An exposed strand edge and the turn beyond it pose a mixed chemical problem: a binder must satisfy backbone hydrogen-bonding groups while covering the nonpolar surface beside them. Such was the site on this target, a RimJ/RimL family protein N-acetyltransferase from Inhella. All structures were computed, and every change in binding reflects a model's assessment of the interface rather than a measurement.

Target sequence: MLTPVPGARLRLHRLSVADAPFALQLLNDPEWLARVGDRGIRTLAEAERFLAEGYWTRYAEPGLGFYGVERLGTPGLVGVCGLAQRDYLPQPDLGFGFLPEGRGQGLALEAAQAVLDHGWRQGLSEVLATVRLDNLASQRVLEALGLQRQRQMLSPSSGQPLWVYRVTASA

Starting minibinder: MKTSSELSEEIKELLERIKKLAKKQGIEVEEFVRYAARKFKDDLEAKVRFLKKVLENLERRAN

Co-folded model of the target and the binder:
């Protein structure tokens, strides 16, 4: 059972139904709602179902799945980071989001690099990311990871314009 | 109170306006159009509400 190799400051955990309180908190965080989206998940039972059946926990697919991010020395998940195959994109896409206590410390960059490296080791050759035009913080993280801006698309779920970023495995 | 036929016509018009305006802004729409057609297959009123919201957002950005 393979997982990403974390950086020196992080531990990356597979998520399960037991993490539903954390998922509920994150999915309703104002920053997540404003910058990532709103799945309408409002109750613990809905969060449990999302974790049991949703795309965050598809770890059986090589390189895919979202991981809970924990700082070494400070118990508790502060965010998620992972790869998912969306039905409207031709390749897996990188996603991440953090609670306030996980922001402003470079954790997104460290977690996302580990997730990308894991994807490459699992045989992925190309990863995309989509991000709202006004989400400059996430755009900077993507650019620091070496993803390059390609095109704009309308989000199929929200209708918001998104940048599409792309990175390929180093041969 | 709109009929199913009237809602279908409105949906077609909204999609064409969205497609035209998004393309003027350099935004690709093919997957959005396909997804919206399937997402609200059995609830035409919800589809109209969603598409109106999307169109309003695109119009705001054009100004």
């Amino acid at each position: 059972m393979l997982t990403p190799v974390p950086g020196a400051r992080l531990r990356l955990h597979r998520l399960s139904v037991a993490d539903a309180p954390f998922a509920l908190q994150l999915l309703n965080d104002p920053e997540w709602l404003a910058r990532v989206g709103d799945r309408g998940i409002r109750t613990l039972a809905e969060a449990e179902r999302f974790l049991a059946e949703g795309y965050w926990t598809r770890y059986a697919e090589p390189g895919l799945g979202f991981y809970g991010v924990e700082r070494l020395g400070t118990p508790g998940l502060v965010g998620v980071c992972g790869l998912a195959q969306r039905d409207y994109l031709p390749q897996p896409d990188l996603g991440f989001g953090f609670l306030p206590e996980g922001r402003g410390q470079g954790l997104a960059l460290e977690a996302a690099q580990a997730v990308l490296d894991h994807g490459w080791r699992q045989g992925l050759s190309e990863v995309l990311a989509t991000v709202r035009l006004d989400n400059l913080a996430s755009q900077r993280v993507l650019e620091a990871l070496g993803l390059q801006r390609q095109r704009q698309m309308l989000s199929p779920s929200s209708g918001q314009p998104l940048w599409v970023y792309r990175v390929t495995a180093s041969a | 109170m709109k009929t199913s036929s009237e809602l279908s016509e409105e949906i077609k018009e909204l999609l064409e306006r969205i497609k035209k305006l998004a393309k003027k802004q350099g935004i690709e729409v093919e997957e959005f159009v396909r997804y919206a057609a399937r997402k609200f297959k059995d609830d035409l009123e919800a589809k109209v509400r969603f598409l109106k919201k999307v169109l309003e957002n695109l119009e705001r950005r054009a100004n």

Below, residues numbered up to 63 belong to the binder, and higher numbers to the target. Initially, the binder's I27–V29 loop lay along the target strand R151–L154, with E28 forming a salt bridge to R151 and backbone hydrogen bonds to Q152 and L154. Helix 2 met Y88, L154, P156 and G159, while helix 3 reached L154, S157–G159 and P161. Each variant was made from the best design so far, called the parent sequence.

## Variant 1

Between the parent sequence and E31Q/F32Y/L58H, the better predicted binder was the parent, by far. E31 had rested against Y88, F32 against L154, P156 and G159, and L58 against L154. The variant could not be placed reliably. Adding polar groups around L154 may have been costly, but the mutations were not separated.

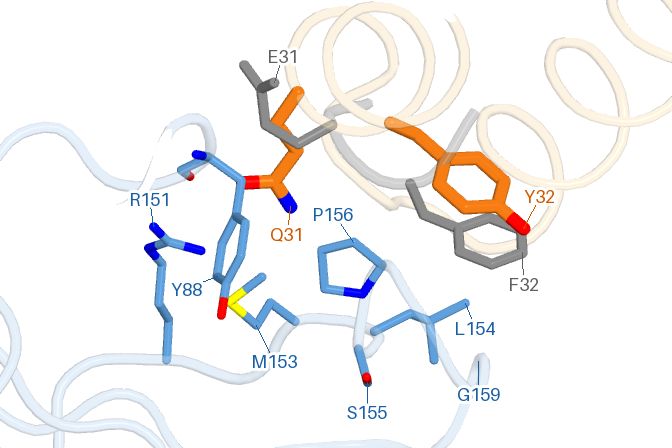
F32Y and E31Q near Y88, L154, P156 and G159, with old side chains in gray, new ones in orange and target residues in blue. In every panel, a dashed line is a polar contact in that particular model; some don't hold up in repeat predictions, and the text doesn't count them.

## Variant 2

Y35N, set against the parent sequence, was a stronger predicted binder. The helix 2 tyrosine had simply leaned on P156. Asparagine kept that contact and added a hydrogen bond to the P156 backbone, while E28 gained contact with M153. A short amide appeared to suit the turn's exposed backbone better than a ring. Y35N was carried forward.

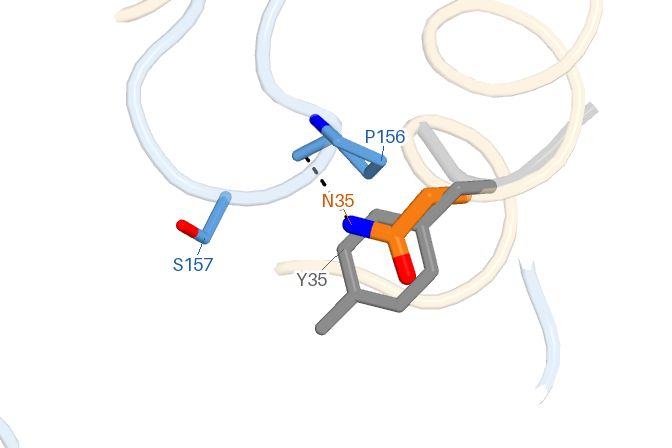
Y35N beside target P156 and S157.

## Variant 3

For V54T, the computed result was a large loss of binding, with no dependable pose. V54, in helix 3, had covered G159. Threonine has nearly the same shape, so the likely cost was a hydroxyl replacing a methyl where close nonpolar packing was needed.

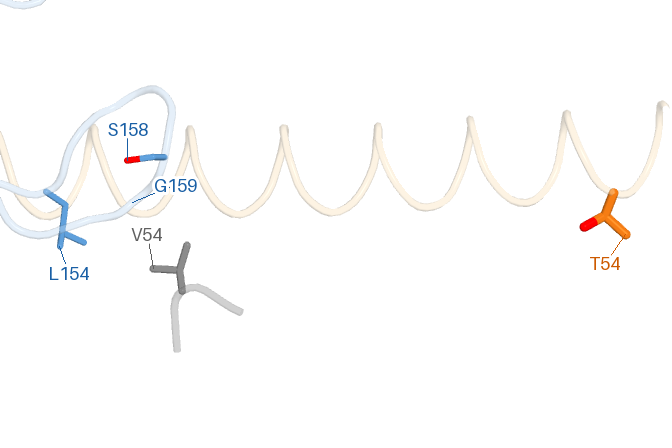
V54T laid onto the earlier design's pose, near L154, S158 and G159.

## Variant 4

N35I/K39S/R61V was predicted to be detrimental to binding. I35 touched Y88 and P156 but could not keep asparagine's hydrogen bond, and S39 lost the one K39 had made to the S157 backbone. V61 reached L133 as well as P161. New hydrogen bonds from R34 to D87 and from N57 to G159 and Q160 apparently did not offset the losses, which included F32's contact with G159.

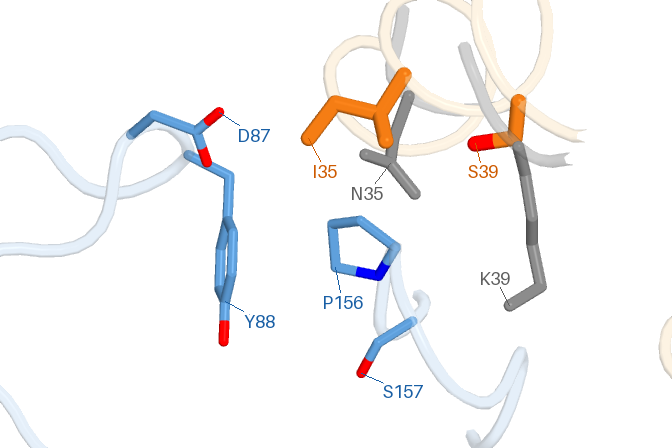
N35I and K39S near D87, Y88, P156 and S157.

## Variant 5

N57I bound about as strongly as the parent sequence in the model and was not kept. The helix 3 asparagine had only grazed Q160 and P161. Isoleucine settled against P161, but extra nonpolar contact at this spot brought no evident benefit.

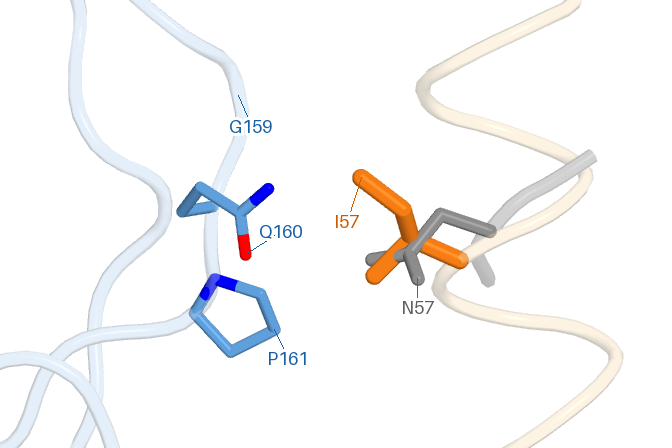
N57I beside G159, Q160 and P161.

## Variant 6

I27T/N35D/R38K likely made the binder much looser, and no convincing complex emerged. Threonine shrank the loop side chain that had spanned Q152–L154 and P161. Aspartate removed the amide donor facing the P156 backbone, while R38 had only brushed D87. Either of the first two changes could plausibly explain the loss.

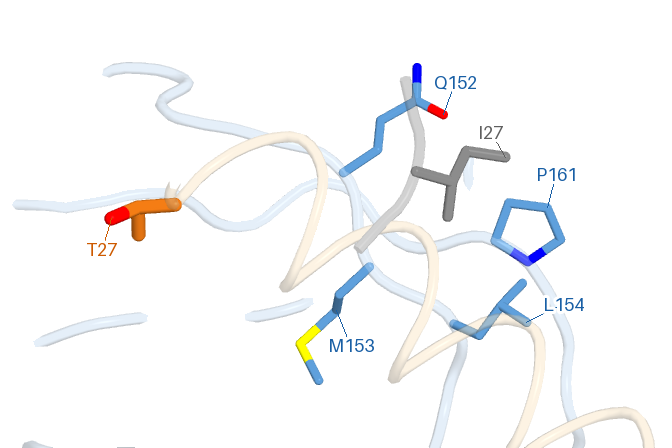
I27T laid onto the earlier design's pose, near Q152, M153, L154 and P161.

## Variant 7

Between the parent sequence and K24E/E31A/R61M, the better predicted binder was the variant. Position 24, in helix 1, made no lasting contact either way. Alanine only skimmed Y88 and M153, where E31 had packed, and methionine took over arginine's contact with P161. Removing charges beside nonpolar surface may have helped, although no mutation was isolated. I27 lost contact with P161 and K39 its hydrogen bond to S157, yet all three mutations were carried forward.

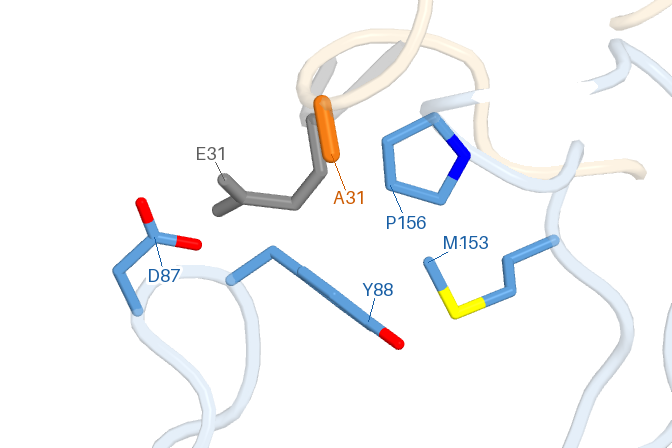
E31A near D87, Y88, M153 and P156.

## Variant 8

D42E, compared with the parent sequence, was a far weaker predicted binder. Neither version of this loop residue held the target, yet F50, V54 and L58 lost their contacts with S158, G159 and L154. The aspartate may help position helix 3, an indirect role that its contacts cannot establish.

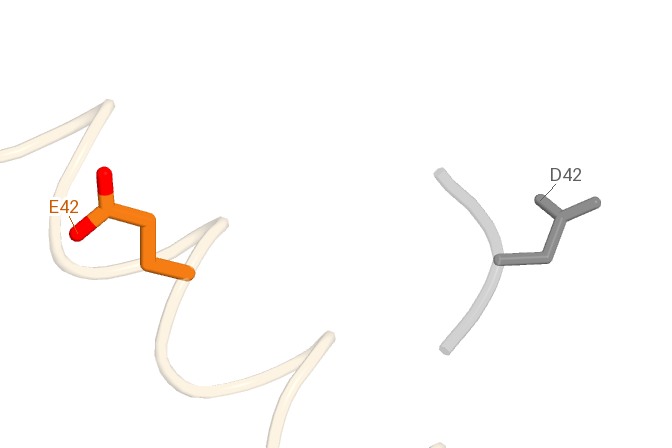
D42E with the old binder laid onto the new pose and no target residue close enough to draw.

## Variant 9

For K39S, the computed result was parity with the parent sequence, which was retained. By now this helix 2 lysine only brushed S157, and serine made no persistent contact. The lysine seemed dispensable here, though that need not have held in variant 4, whose parent still had the hydrogen bond.

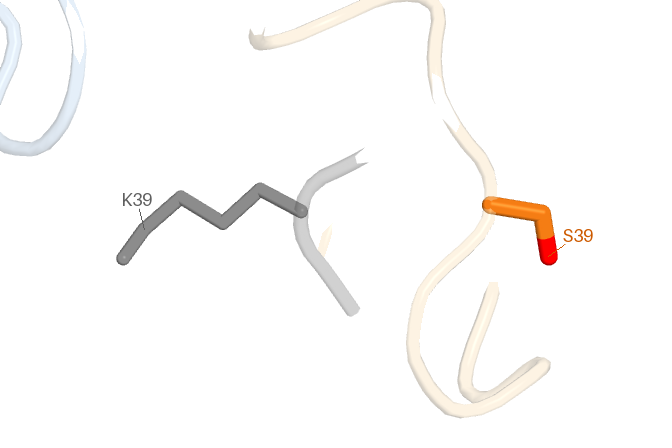
K39S with the old binder laid onto the new pose and no target residue within drawing range.

## Variant 10

F40Y/D42E/V54T was predicted to be severely detrimental to binding. Loop positions 40 and 42 stayed clear of the target, T54 left G159, and F50, L58 and M61 also lost contact. D42E and V54T had each been damaging alone, so little could be inferred about F40Y.

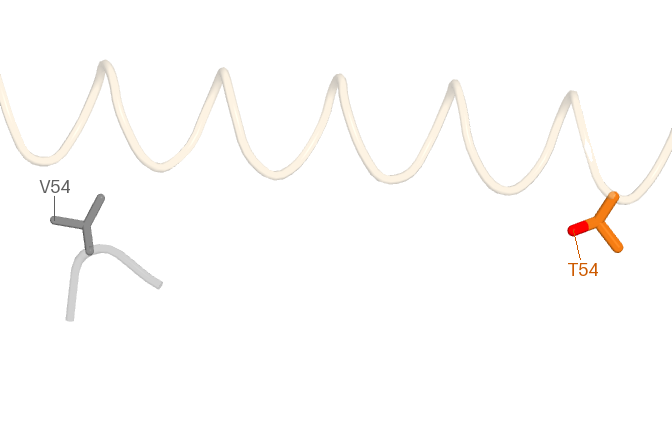
V54T with the old binder laid onto the new pose and no target residue near enough to show.

## Variant 11

F50M/V54A/N57R bound far more weakly than the parent sequence in the model. F50 had met S158, V54 had covered G159, and N57 had grazed Q160 and P161. None of the replacements held the target, and L58 and M61 came away too. Alanine may have been too small to cover G159, but all three mutations altered the same face of helix 3.

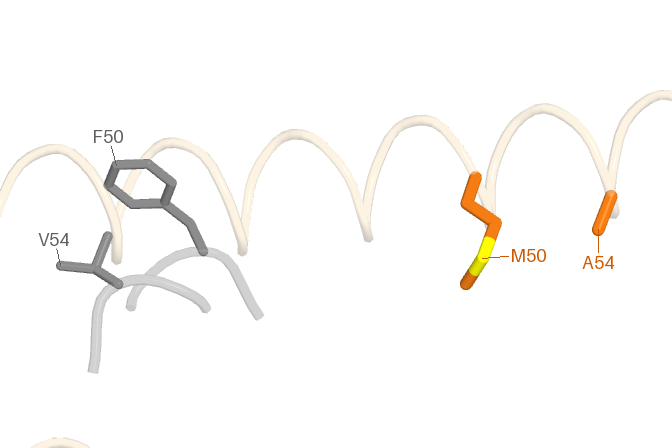
F50M and V54A with the old binder laid onto the new pose and no target residue close enough to draw.

## Variant 12

V29L likely made the binder much looser. Leucine still touched L154, and K39 regained its hydrogen bond to S157, but F32 lost P156. The longer side chain may have nudged F32 out of place, though these modest contact changes did not fully explain so large a loss.

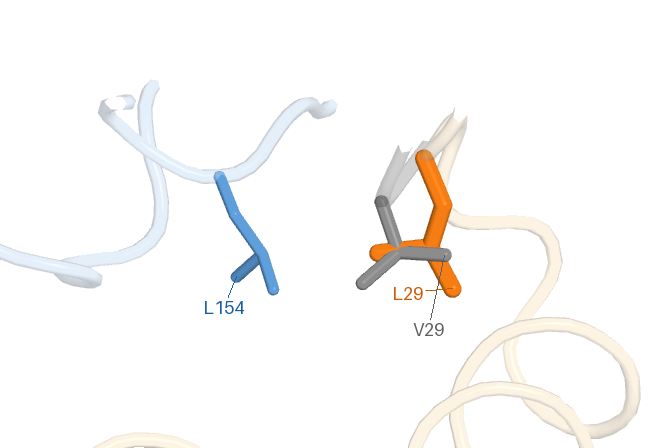
V29L against target L154.

## Variant 13

Between the parent sequence and E28R/F32W/M61I, the predicted advantage lay heavily with the parent; the variant had no reliable pose. E28R replaced the salt-bridge partner of R151 with a like charge. Tryptophan enlarged the ring over L154, P156 and G159, and isoleucine put a branched side chain by P161. Repulsion and crowding were both plausible causes.

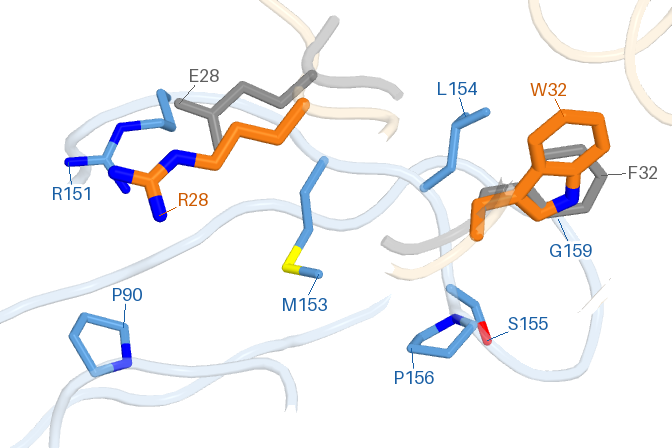
E28R and F32W near R151, M153, L154, P156 and G159.

## Variant 14

V29A/A31M/K39Q, set against the parent sequence, was a much weaker predicted binder and could not be docked with confidence. Alanine reduced the side chain covering L154, while methionine added bulk near Y88, M153 and P156. Since position 39 had tolerated serine, those two mutations were the likelier causes.

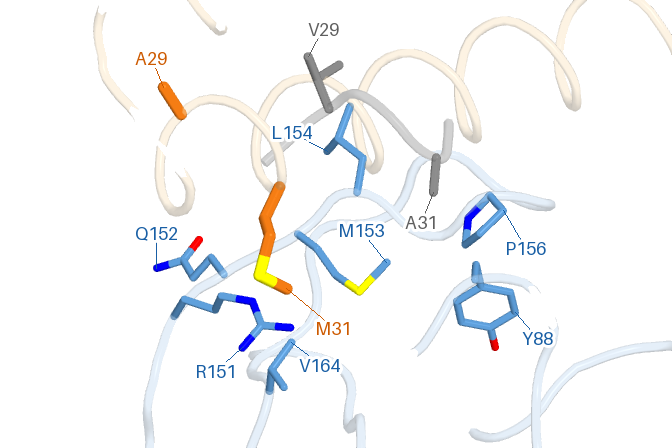
A31M and V29A laid onto the earlier design's pose, near Y88, M153, L154 and P156.

## Variant 15

For V29T/A36I/F50L, the computed result was a gain in binding, and all three mutations were carried forward. Threonine preserved valine's branched shape and its contact with L154. Position 36, in helix 2, remained off the interface, L50 only skimmed S157 and S158, and L58 lost L154. These contacts did not explain the gain; better packing within the binder was one possibility.

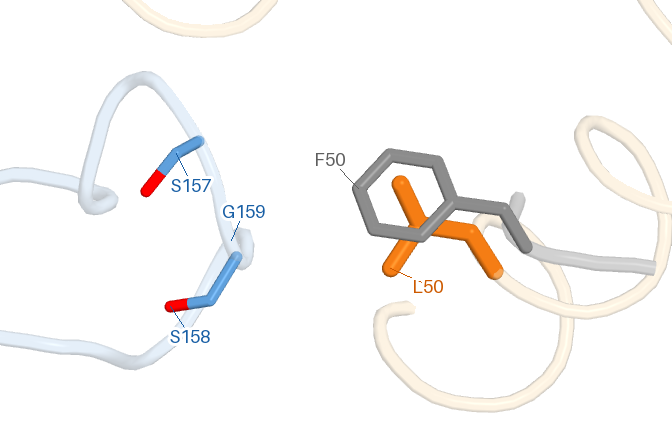
F50L near S157, S158 and G159.

## Variant 16

G26S was predicted to be neutral for binding and was not adopted. Glycine and serine both made only glancing contact with Q152, suggesting that this loop position had room for a small side chain but little use for it.

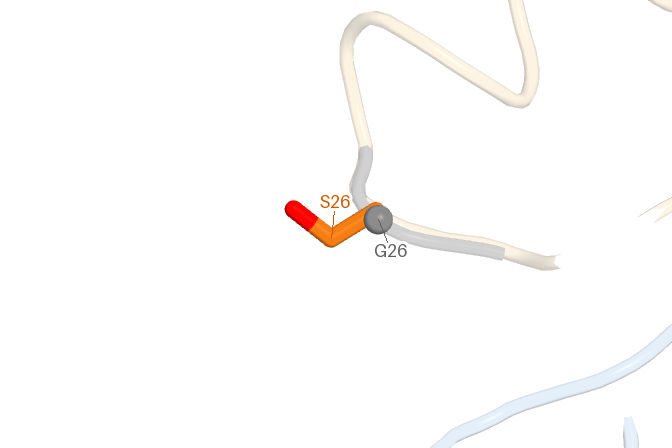
G26S, with no target residue close enough to draw.

## Variant 17

F32M bound far more weakly than the parent sequence in the model. Methionine kept phenylalanine's contacts with L154, S155 and P156 but missed G159, and V54 and M61 lost G159 and P161. The rigid ring probably helped seat helix 3 in a way that a flexible chain could not.

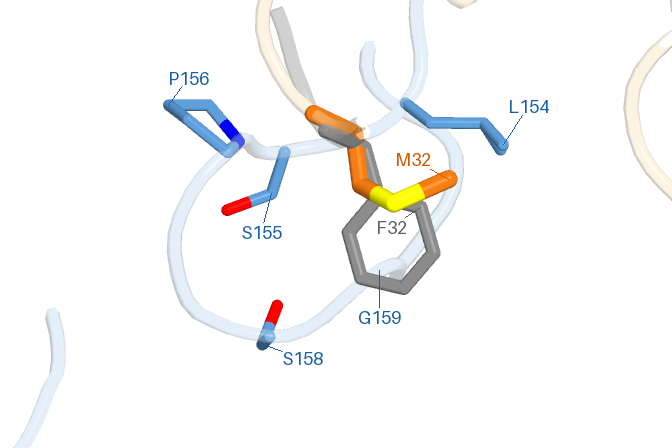
F32M near L154, S155, P156 and G159.

## Variant 18

F32Y likely made the binder much looser. Tyrosine retained the ring's contacts with L154–P156 and G159, yet V54 and M61 again came off the target. Its hydroxyl may have crowded helix 3 or lacked a partner. This mutation could also have accounted for the loss in variant 1.

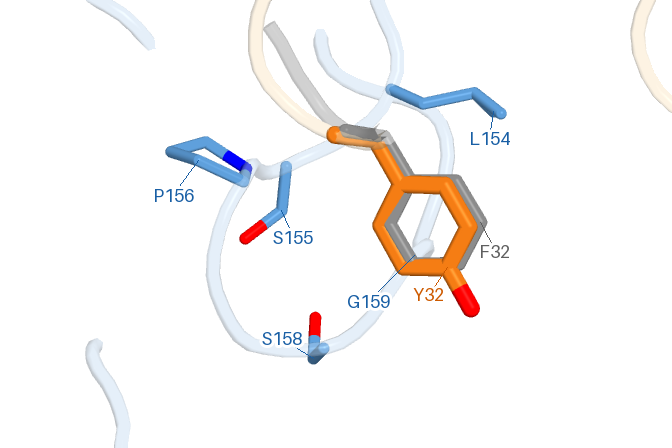
F32Y near L154, S155, P156 and G159.

## What the target wants

The best design was variant 15, which combined K24E/V29T/E31A/Y35N/A36I/F50L/R61M. It was predicted to bind far better than the start, with a confidently modelled interface.

Final sequence: MKTSSELSEEIKELLERIKKLAKEQGIETEAFVRNIARKFKDDLEAKVRLLKKVLENLERMAN

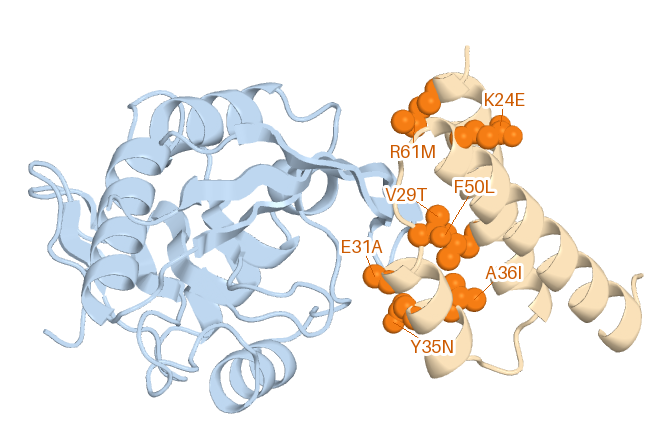
The final complex, with the target in pale blue, the binder in pale orange and side chains that differ from the start as orange spheres.

Along the target strand, the predictions favored a nonpolar I27 over Q152–L154 and an acidic E28 that paired with R151 while its backbone bonded to Q152 and L154. Position 29 did best with a compact, branched side chain, valine or threonine, against L154. Around the turn, they favored phenylalanine at 32, an amide at 35 for the P156 backbone, and valine at 54 over G159. A small A31 by Y88, M61 on P161 and a salt bridge from R38 to D87 completed the interface, though these residues, like I27 and E28, were only varied in combination.

The predictions argued most clearly against methionine or tyrosine at 32, leucine at 29, threonine at 54 and lengthening D42, even though that residue made no steady target contact. The mutations tried alone at 26, 39 and 57 made little difference. Overall, the model favored a close fit around L154, P156 and G159, with helix 3 kept seated against the target.